# Substitutions in a minibinder against pyrin domain-containing protein 1

The surface this binder covers is mostly helical, with stretches of loop, and mixes nonpolar side chains with polar and charged ones. It belongs to pyrin domain-containing protein 1 from pit vipers (Crotalinae), and the sequence shown may be a single domain. All structures here are computed, as is every verdict on binding, and none is measured.

Target sequence: MSVSVRDYIGKVLRDLTDDEFRRFKANLRDYQVGPGYENIPRGQLQNADALTVSDLLISYYCEDYAMEVASAVLMASNCMPQAQMLLGR

Starting minibinder, 94 residues: SDDDEELEERVMDIFLRILEKSSKVVQAFLFRIYFEIKKKGVYGPSGIEEVLEEELTDDELTKFFGKKASSDKVEEAKEEVREAFREFIELLSQ

Folding the sequences together gives this model.
């Protein structure tokens, strides 16, 4: 795959409607991340667009865990087509 | 193969049913276990039970939930997770 994980997550999140994206960010803020990780602060998410959220996911969680977190939060946000894009191989 | 894809879809469908019934507190751990199952590529009841035996230990549950919850809430979350995966195996075995 020639597309970076950051660009791929950003593309998937851009596919969300405004309401879906707002719901995604709220659920990401409250997501119980694993030991050794911290949640992304509300202030950083509040006005972030899809690509910025992807950058934050990678910065906080690295590529592998960011994929897991993004997929899980998409599923929790009722964004199944987009969750399947990240899960689907 | 088509059989592998069908089994993976069935596992995901059952997982989503369990997730809808689960409290928000346990959802992240349920997702973690689901991703471990996908990573290991096991989709039969026996293979999944082996993953659960390794991942649902009291130590792993305490490590995950003890970060942000009181002692009483940690024990409630642990019991909810165990019940969720017990139901998961029951549904998968039908």
């Amino acid at each position: 795959m020639s597309v970076s994980v950051r660009d791929y997550i950003g593309k998937v999140l851009r596919d969300l409607t405004d309401d879906e994206f707002r719901r995604f960010k709220a659920n990401l803020r409250d997501y119980q991340v694993g030991p050794g990780y911290e949640n992304i602060p509300r202030g950083q998410l509040q006005n972030a667009d899809a690509l910025t959220v992807s950058d934050l996911l990678i910065s906080y969680y690295c590529e592998d865990y960011a994929m897991e977190v993004a997929s899980a939060v998409l599923m929790a946000s009722n964004c199944m087509p987009q969750a399947q894009m990240l899960l689907g191989r | 193969s088509d059989d592998d894809e069908e089994l993976e879809e069935r596992v995901m469908d059952i997982f989503l049913r369990i997730l809808e019934k689960s409290s928000k507190v346990v959802q992240a751990f349920l997702f973690r276990i689901y991703f471990e199952i996908k990573k290991k590529g096991v989709y039969g009841p026996s293979g999944i039970e082996e993953v659960l035996e390794e991942e649902l230990t009291d130590d792993e549950l305490t490590k995950f939930f003890g970060k942000k919850a009181s002692s009483d809430k940690v024990e409630e979350a642990k019991e909810e997770v165990r019940e969720a995966f017990r139901e998961f195996i029951e549904l998968l075995s039908q």

Initially, the binder's first helix lays Met12 against target Leu87 and Leu16 against target Met80, while its second contributes Ala28, Phe31, Tyr34 and Phe35. Each trial alters the best design so far, called the parent sequence, and is compared with it. Residues belong to the binder unless marked as the target's.

## Trial 1: methionine in place of Leu16

Q: Might this variant be expected to bind the target more poorly?

A: No; predicted binding is similar. Leu16, in the first helix, rests on target Met80. The longer, flexible methionine also reaches target Met75, but the extra nonpolar contact brings no evident benefit. The parent sequence stays.

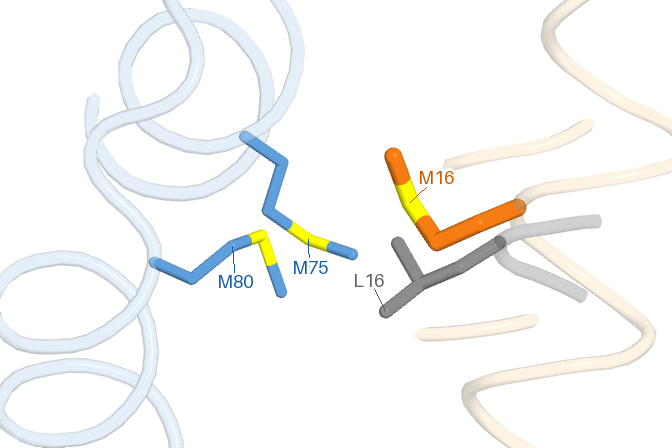
Methionine (orange) in place of Leu16 (gray), with target Met75 and Met80 (blue). Each close-up shows one of several predicted models, with close polar atoms joined by dashes; the discussion ignores those that don't recur across predictions.

## Trial 2: lysine in place of Glu8

Q: Does this substitution raise, lower or preserve predicted binding?

A: It raises it, and Lys8 is carried forward. Neither side chain at this first-helix position touches the target steadily. Elsewhere, Lys38 gains a hydrogen bond to the backbone of target Leu87, so the charge reversal may act indirectly.

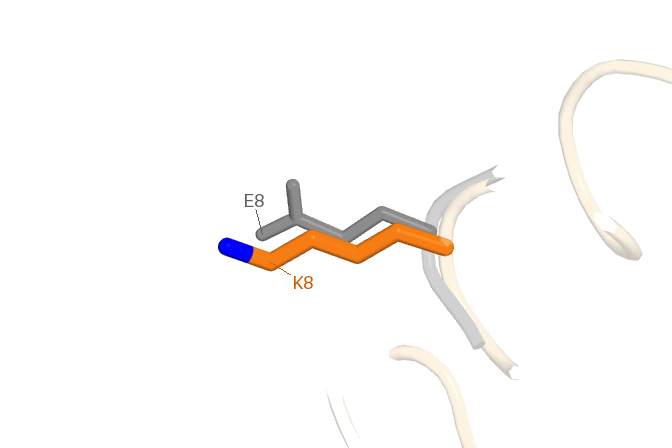
Lysine in place of Glu8, with the old binder laid onto the new pose and no target residue near enough to draw.

## Trial 3: tyrosine in place of Leu16, threonine in place of Phe31, histidine in place of Phe35

Q: Is this combination favourable or unfavourable for binding?

A: Strongly unfavourable, by prediction, and it is dropped. In the parent sequence, Leu16 meets target Gln84 and Leu87, Phe31 covers target Ser71, Ala72, Met75 and Leu87, and Phe35 lies against target Met67, Glu68, Ser71 and Leu87. The variant cannot be placed reliably on the target. Adding polar groups to a largely nonpolar contact is a plausible cause, though no single substitution can be blamed.

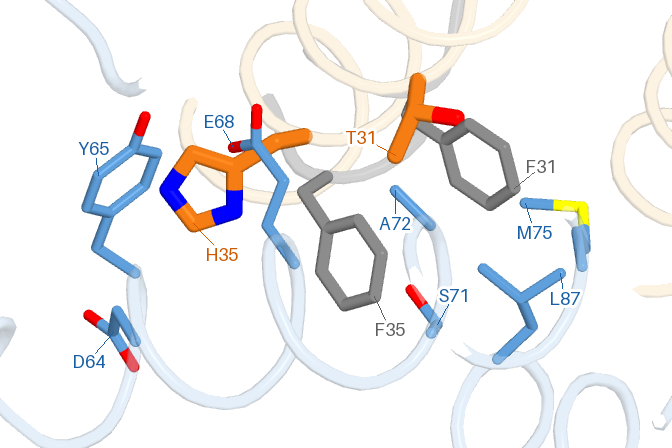
Threonine in place of Phe31 and histidine in place of Phe35, with target residues including Glu68, Ser71, Met75 and Leu87.

## Trial 4: valine in place of both Leu19 and Phe31

Q: Can this variant out-bind the parent sequence?

A: Yes, it is predicted to, and both valines are kept. Val19, in the first helix, preserves the contact with target Met75. Val31, in the second, retains target Ala72 and Met75 and trades target Ser71 and Leu87 for Glu68. Arg32 now also reaches target Glu68, while Met12 leaves target Gly88. Smaller nonpolar side chains may let the helices settle more comfortably, but the credit is shared.

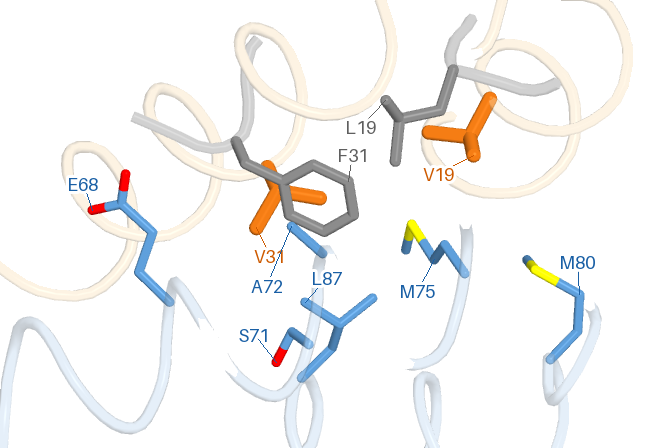
Valine in place of Leu19 and Phe31, with target Glu68, Ser71, Ala72, Met75, Met80 and Leu87.

## Trial 5: alanine in place of Phe15

Q: What is the predicted consequence for target engagement?

A: Probably much weaker engagement, so Phe15 stays. Its ring extends from the first helix to target Leu87, which alanine cannot reach. A new hydrogen bond from Tyr34 to that leucine's backbone does not compensate. Removing so much bulk may leave a gap at the interface or within the binder.

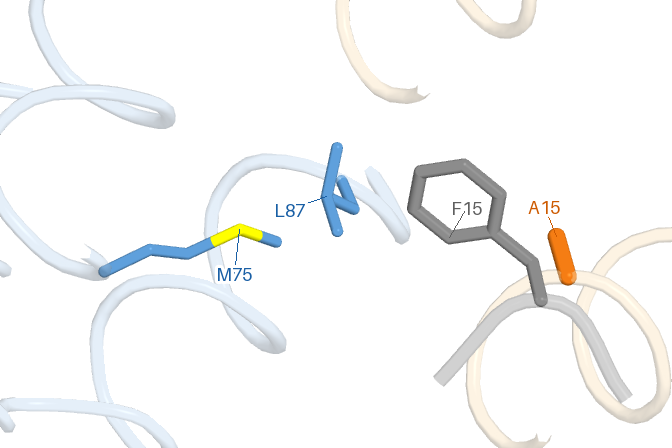
Alanine in place of Phe15, with target Met75 and Leu87.

## Trial 6: tyrosine in place of both Phe15 and Arg32, lysine in place of Ala28

Q: Which direction does the computed affinity move?

A: Downward, and the parent sequence stands. Tyr15 still touches target Leu87, and Tyr32 still touches target Glu68. Lys28 keeps the contact with target Tyr31 and adds a hydrogen bond to the backbone of target Gln32. These contacts do not explain the decline, although losing arginine's positive charge beside a glutamate could contribute.

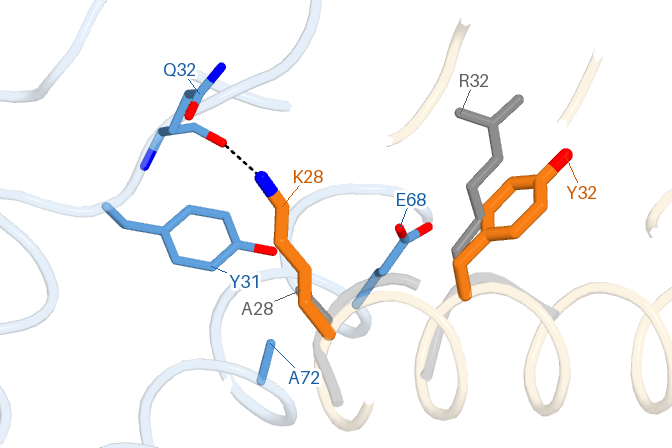
Lysine in place of Ala28 and tyrosine in place of Arg32, with target Tyr31, Gln32, Glu68 and Ala72.

## Trial 7: isoleucine in place of Phe15, leucine in place of Phe35

Q: Might this variant be expected to bind more poorly?

A: Yes, far poorer binding is expected, and the pair is discarded. Ile15 loses target Leu87. Leu35, in the second helix, keeps target Met67, Glu68 and Leu87 but loses Ser71, which Val31 picks up while leaving target Ala72. Salt bridges form from Arg32 to target Glu68 and from Lys39 to target Asp64, yet they apparently cannot offset the removal of two broad rings.

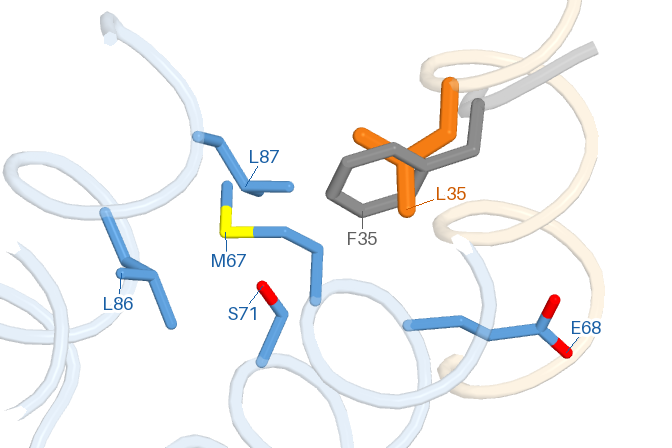
Leucine in place of Phe35, with target Met67, Glu68, Ser71, Leu86 and Leu87.

## Trial 8: alanine in place of Phe35, arginine in place of Lys68

Q: Do these substitutions raise, lower or preserve binding?

A: They lower predicted binding sharply, and neither is kept. Ala35 touches only target Glu68, giving up target Met67, Ser71 and Leu87. In a binder loop, Lys68 only grazes target Gln32, whereas arginine rests against it and hydrogen-bonds to its backbone. The lost nonpolar packing at position 35 is the likelier cause.

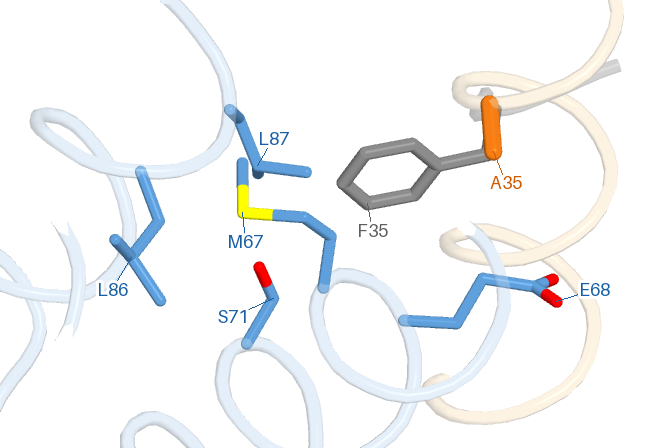
Alanine in place of Phe35, with target Met67, Glu68, Ser71, Leu86 and Leu87.

## Trial 9: tyrosine in place of both Phe15 and Lys68

Q: Is this pair favourable or unfavourable for binding?

A: Neither; it looks neutral in the prediction, so the parent sequence stays. Tyr15 keeps a ring against target Leu87. Tyr68 makes no lasting contact, and Lys67 touches target Gln32 instead. Arg32 loses target Glu68 and Phe35 loses target Ser71, without evident net cost. Since Tyr15 is tolerated here, suspicion in trial 6 shifts toward positions 28 and 32.

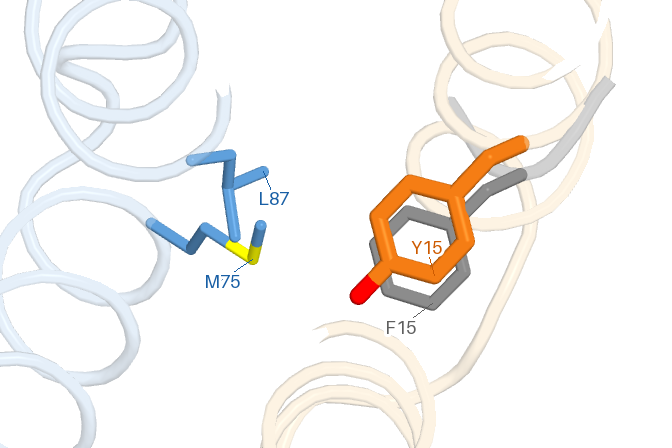
Tyrosine in place of Phe15, with target Met75 and Leu87.

## Trial 10: alanine in place of Phe85

Q: Can this variant out-bind the parent sequence?

A: Yes, the prediction says it can, and Ala85 is adopted. Position 85 lies in the fifth helix and has no steady target contact before or after. Alanine suits helices and might alter the binder's own packing, but the contacts offer no explanation.

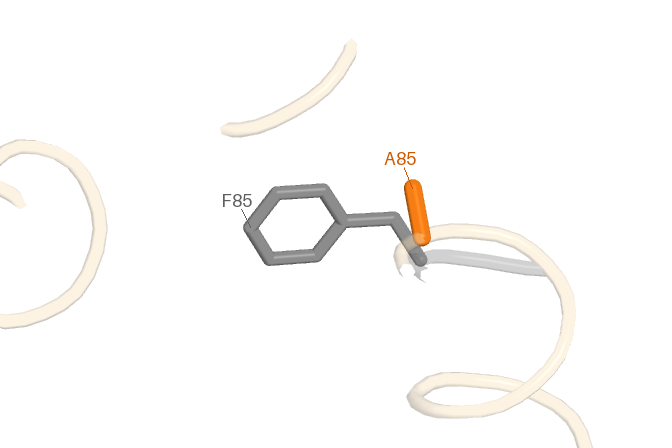
Alanine in place of Phe85, with no target residue near enough to draw.

## Trial 11: proline in place of Lys24, leucine in place of Phe35

Q: What consequence is expected for target engagement?

A: Probably much weaker engagement, and both are rejected. Lys24, in the second helix, hydrogen-bonds to the backbone of target Ala76, which proline cannot do. Leu35 again loses target Ser71. Phe15 gains target Met75, Val31 gains target Ser71, and Lys68 bonds to the backbone of target Gln32, all without rescuing the variant. The recurring decline points toward Phe35, although proline may also contribute.

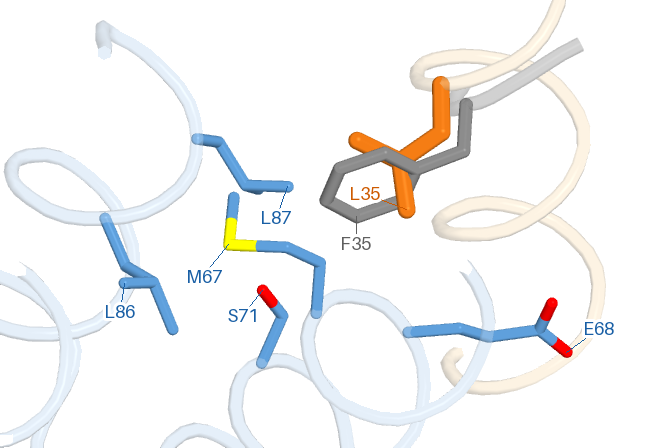
Leucine in place of Phe35, with target Met67, Glu68, Ser71, Leu86 and Leu87.

## Trial 12: isoleucine in place of Phe15, methionine in place of Leu16, alanine in place of Val19

Q: Which direction does the predicted affinity move?

A: Upward, and all three first-helix substitutions join the parent sequence. Ile15 loses target Leu87, but Met16 spans target Met75, Met80 and Gln84, where leucine touched only Gln84. Ala19 still meets target Met75. Gln27 gains both that methionine and a hydrogen bond to the backbone of target Ala76. Val31 takes over target Ser71 from Phe35, and Lys68 leaves target Gln32.

Methionine alone looks neutral in trial 1, so the gain may depend on smaller neighbours giving it room. Position 15 evidently need not touch target Leu87, which also makes Leu35 the stronger suspect in trial 7.

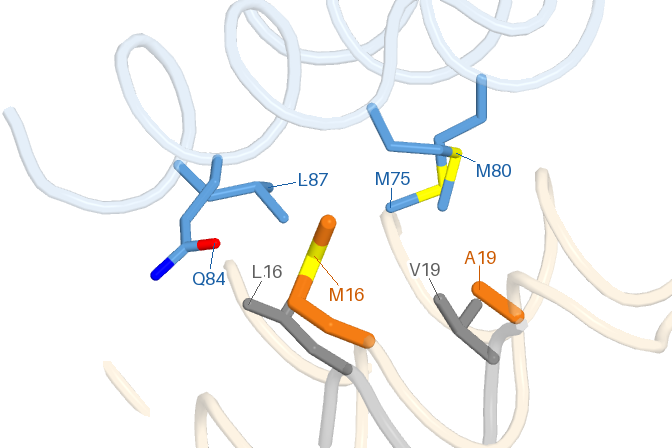
Methionine in place of Leu16 and alanine in place of Val19, with target Met75, Met80, Gln84 and Leu87.

## Trial 13: isoleucine in place of Lys24, valine in place of Ala28, phenylalanine in place of Lys38

Q: Might this variant be expected to bind more poorly?

A: Yes, poorer binding is expected, so the parent sequence remains. Along the second helix, Ile24 and Val28 preserve contact with target Ala76 and Tyr31, respectively. Phe38, however, cannot make lysine's hydrogen bonds to the backbone of target Leu87 and Arg89. Lys8 and Tyr34 pick up such bonds and Met12 gains target Gly88, but Gln27 loses its bond to target Ala76, Val31 leaves target Leu87 and Arg32 its packing against target Glu68. Losing Lys38 is one plausible cause.

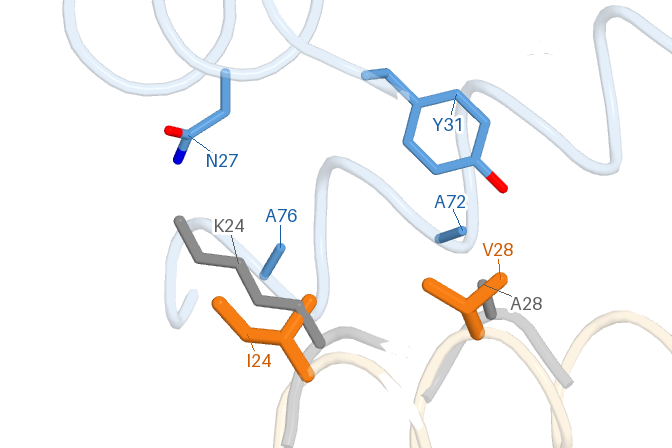
Valine in place of Ala28 and isoleucine in place of Lys24, with target Asn27, Tyr31, Ala72 and Ala76.

## Trial 14: proline in place of Ser71

Q: Does this substitution raise, lower or preserve predicted binding?

A: It preserves it, and the serine stays. Neither residue at this binder position holds a contact with the target, and the loop it sits in presumably accommodates proline's rigid backbone.

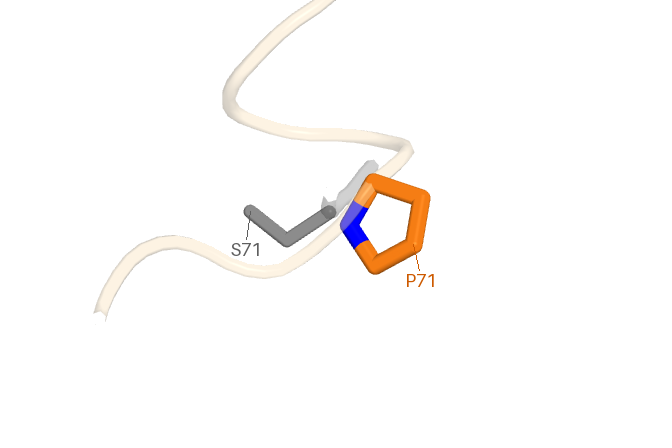
Proline in place of binder Ser71, with no target residue near enough to draw.

## Trial 15: tyrosine in place of Lys67, glutamine in place of Lys68, glutamate in place of Asp72

Q: Is this combination favourable or unfavourable for binding?

A: Neither; it is computed to be about neutral and is not adopted. None of the original residues touches the target steadily, nor does Tyr67 in the loop or Glu72 in the fifth helix. Gln68 adds a hydrogen bond to target Gln32, which may be worth little where water can compete for it.

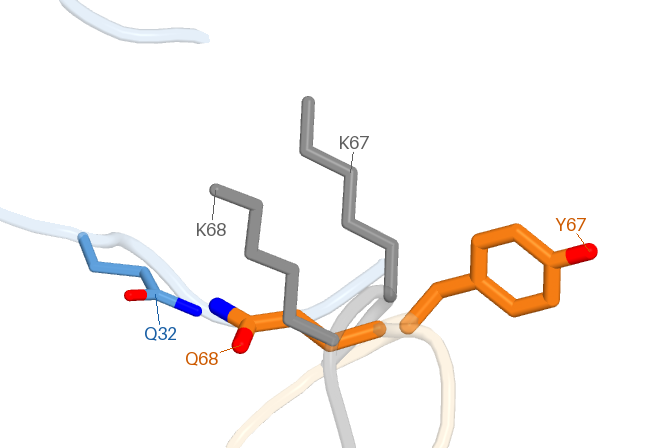
Glutamine in place of Lys68 and tyrosine in place of Lys67, with target Gln32.

## Trial 16: aspartate in place of Ala19, asparagine in place of Arg32

Q: Can this variant out-bind the parent sequence?

A: No, it is predicted to fall far short and is discarded. Asp19 puts a charge against nonpolar target Met75. Asn32 still touches target Glu68, but a hydrogen bond replaces the salt bridge. Gln27 loses its bond to target Ala76, and Val31 leaves target Ser71 and Leu87, while Met12 gains target Gly88 and Tyr34 bonds to the backbone of target Leu87. Either the ill-placed charge or the lost ion pair could be responsible.

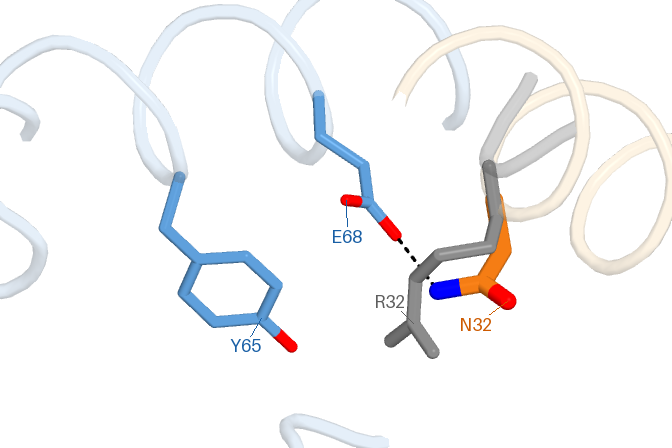
Asparagine in place of Arg32, with target Tyr65 and Glu68.

## What the target wants from a binder

The best design comes from trial 12 and carries Lys8, Ile15, Met16, Ala19, Val31 and Ala85. Its interface is modelled with confidence, and it is predicted to bind far better than the starting design.

Final sequence: SDDDEELKERVMDIIMRIAEKSSKVVQAFLVRIYFEIKKKGVYGPSGIEEVLEEELTDDELTKFFGKKASSDKVEEAKEEVREAAREFIELLSQ

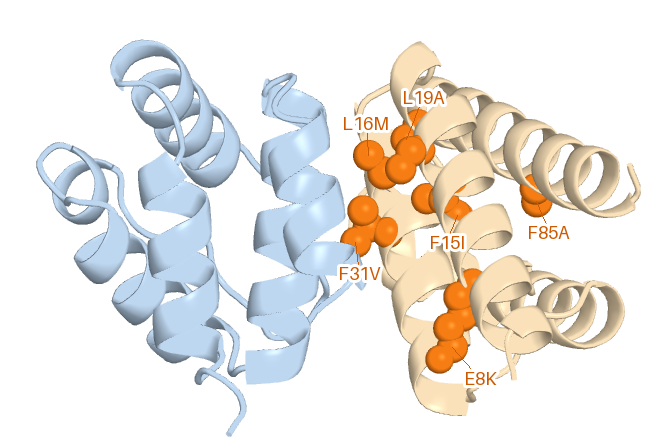
The final complex, with the target pale blue, the binder pale orange and side chains that differ from the start as orange spheres.

The predictions favour nonpolar cover over target Met75, Met80 and Leu87. Met12, Met16 and Ala19 supply it from the first helix, and Val31, Tyr34 and Phe35 from the second. Compact nonpolar side chains suit positions 19 and 31, while position 35 appears to need phenylalanine: every variant replacing it is predicted to bind far worse, although none changes it alone. Position 15 accepts phenylalanine, tyrosine or, with suitable neighbours, isoleucine.

Around this patch, the predictions favour keeping Arg32 beside target Glu68, and hydrogen-bond donors for the target backbone: Gln27 at Ala76, and Lys38 at Leu87 and Arg89. Lys24 rests on target Ala76 and the small Ala28 on target Tyr31, while the backbone of Phe65 bonds to target Gln32. Lys8 and Ala85 improve predicted binding without steady contact.

The predictions argue against alanine at position 15 and, less certainly because these come in combinations, against polar or charged groups in the nonpolar patch and the loss of Arg32 or Lys38. Extra side-chain hydrogen bonds to target Gln32 bring no evident gain.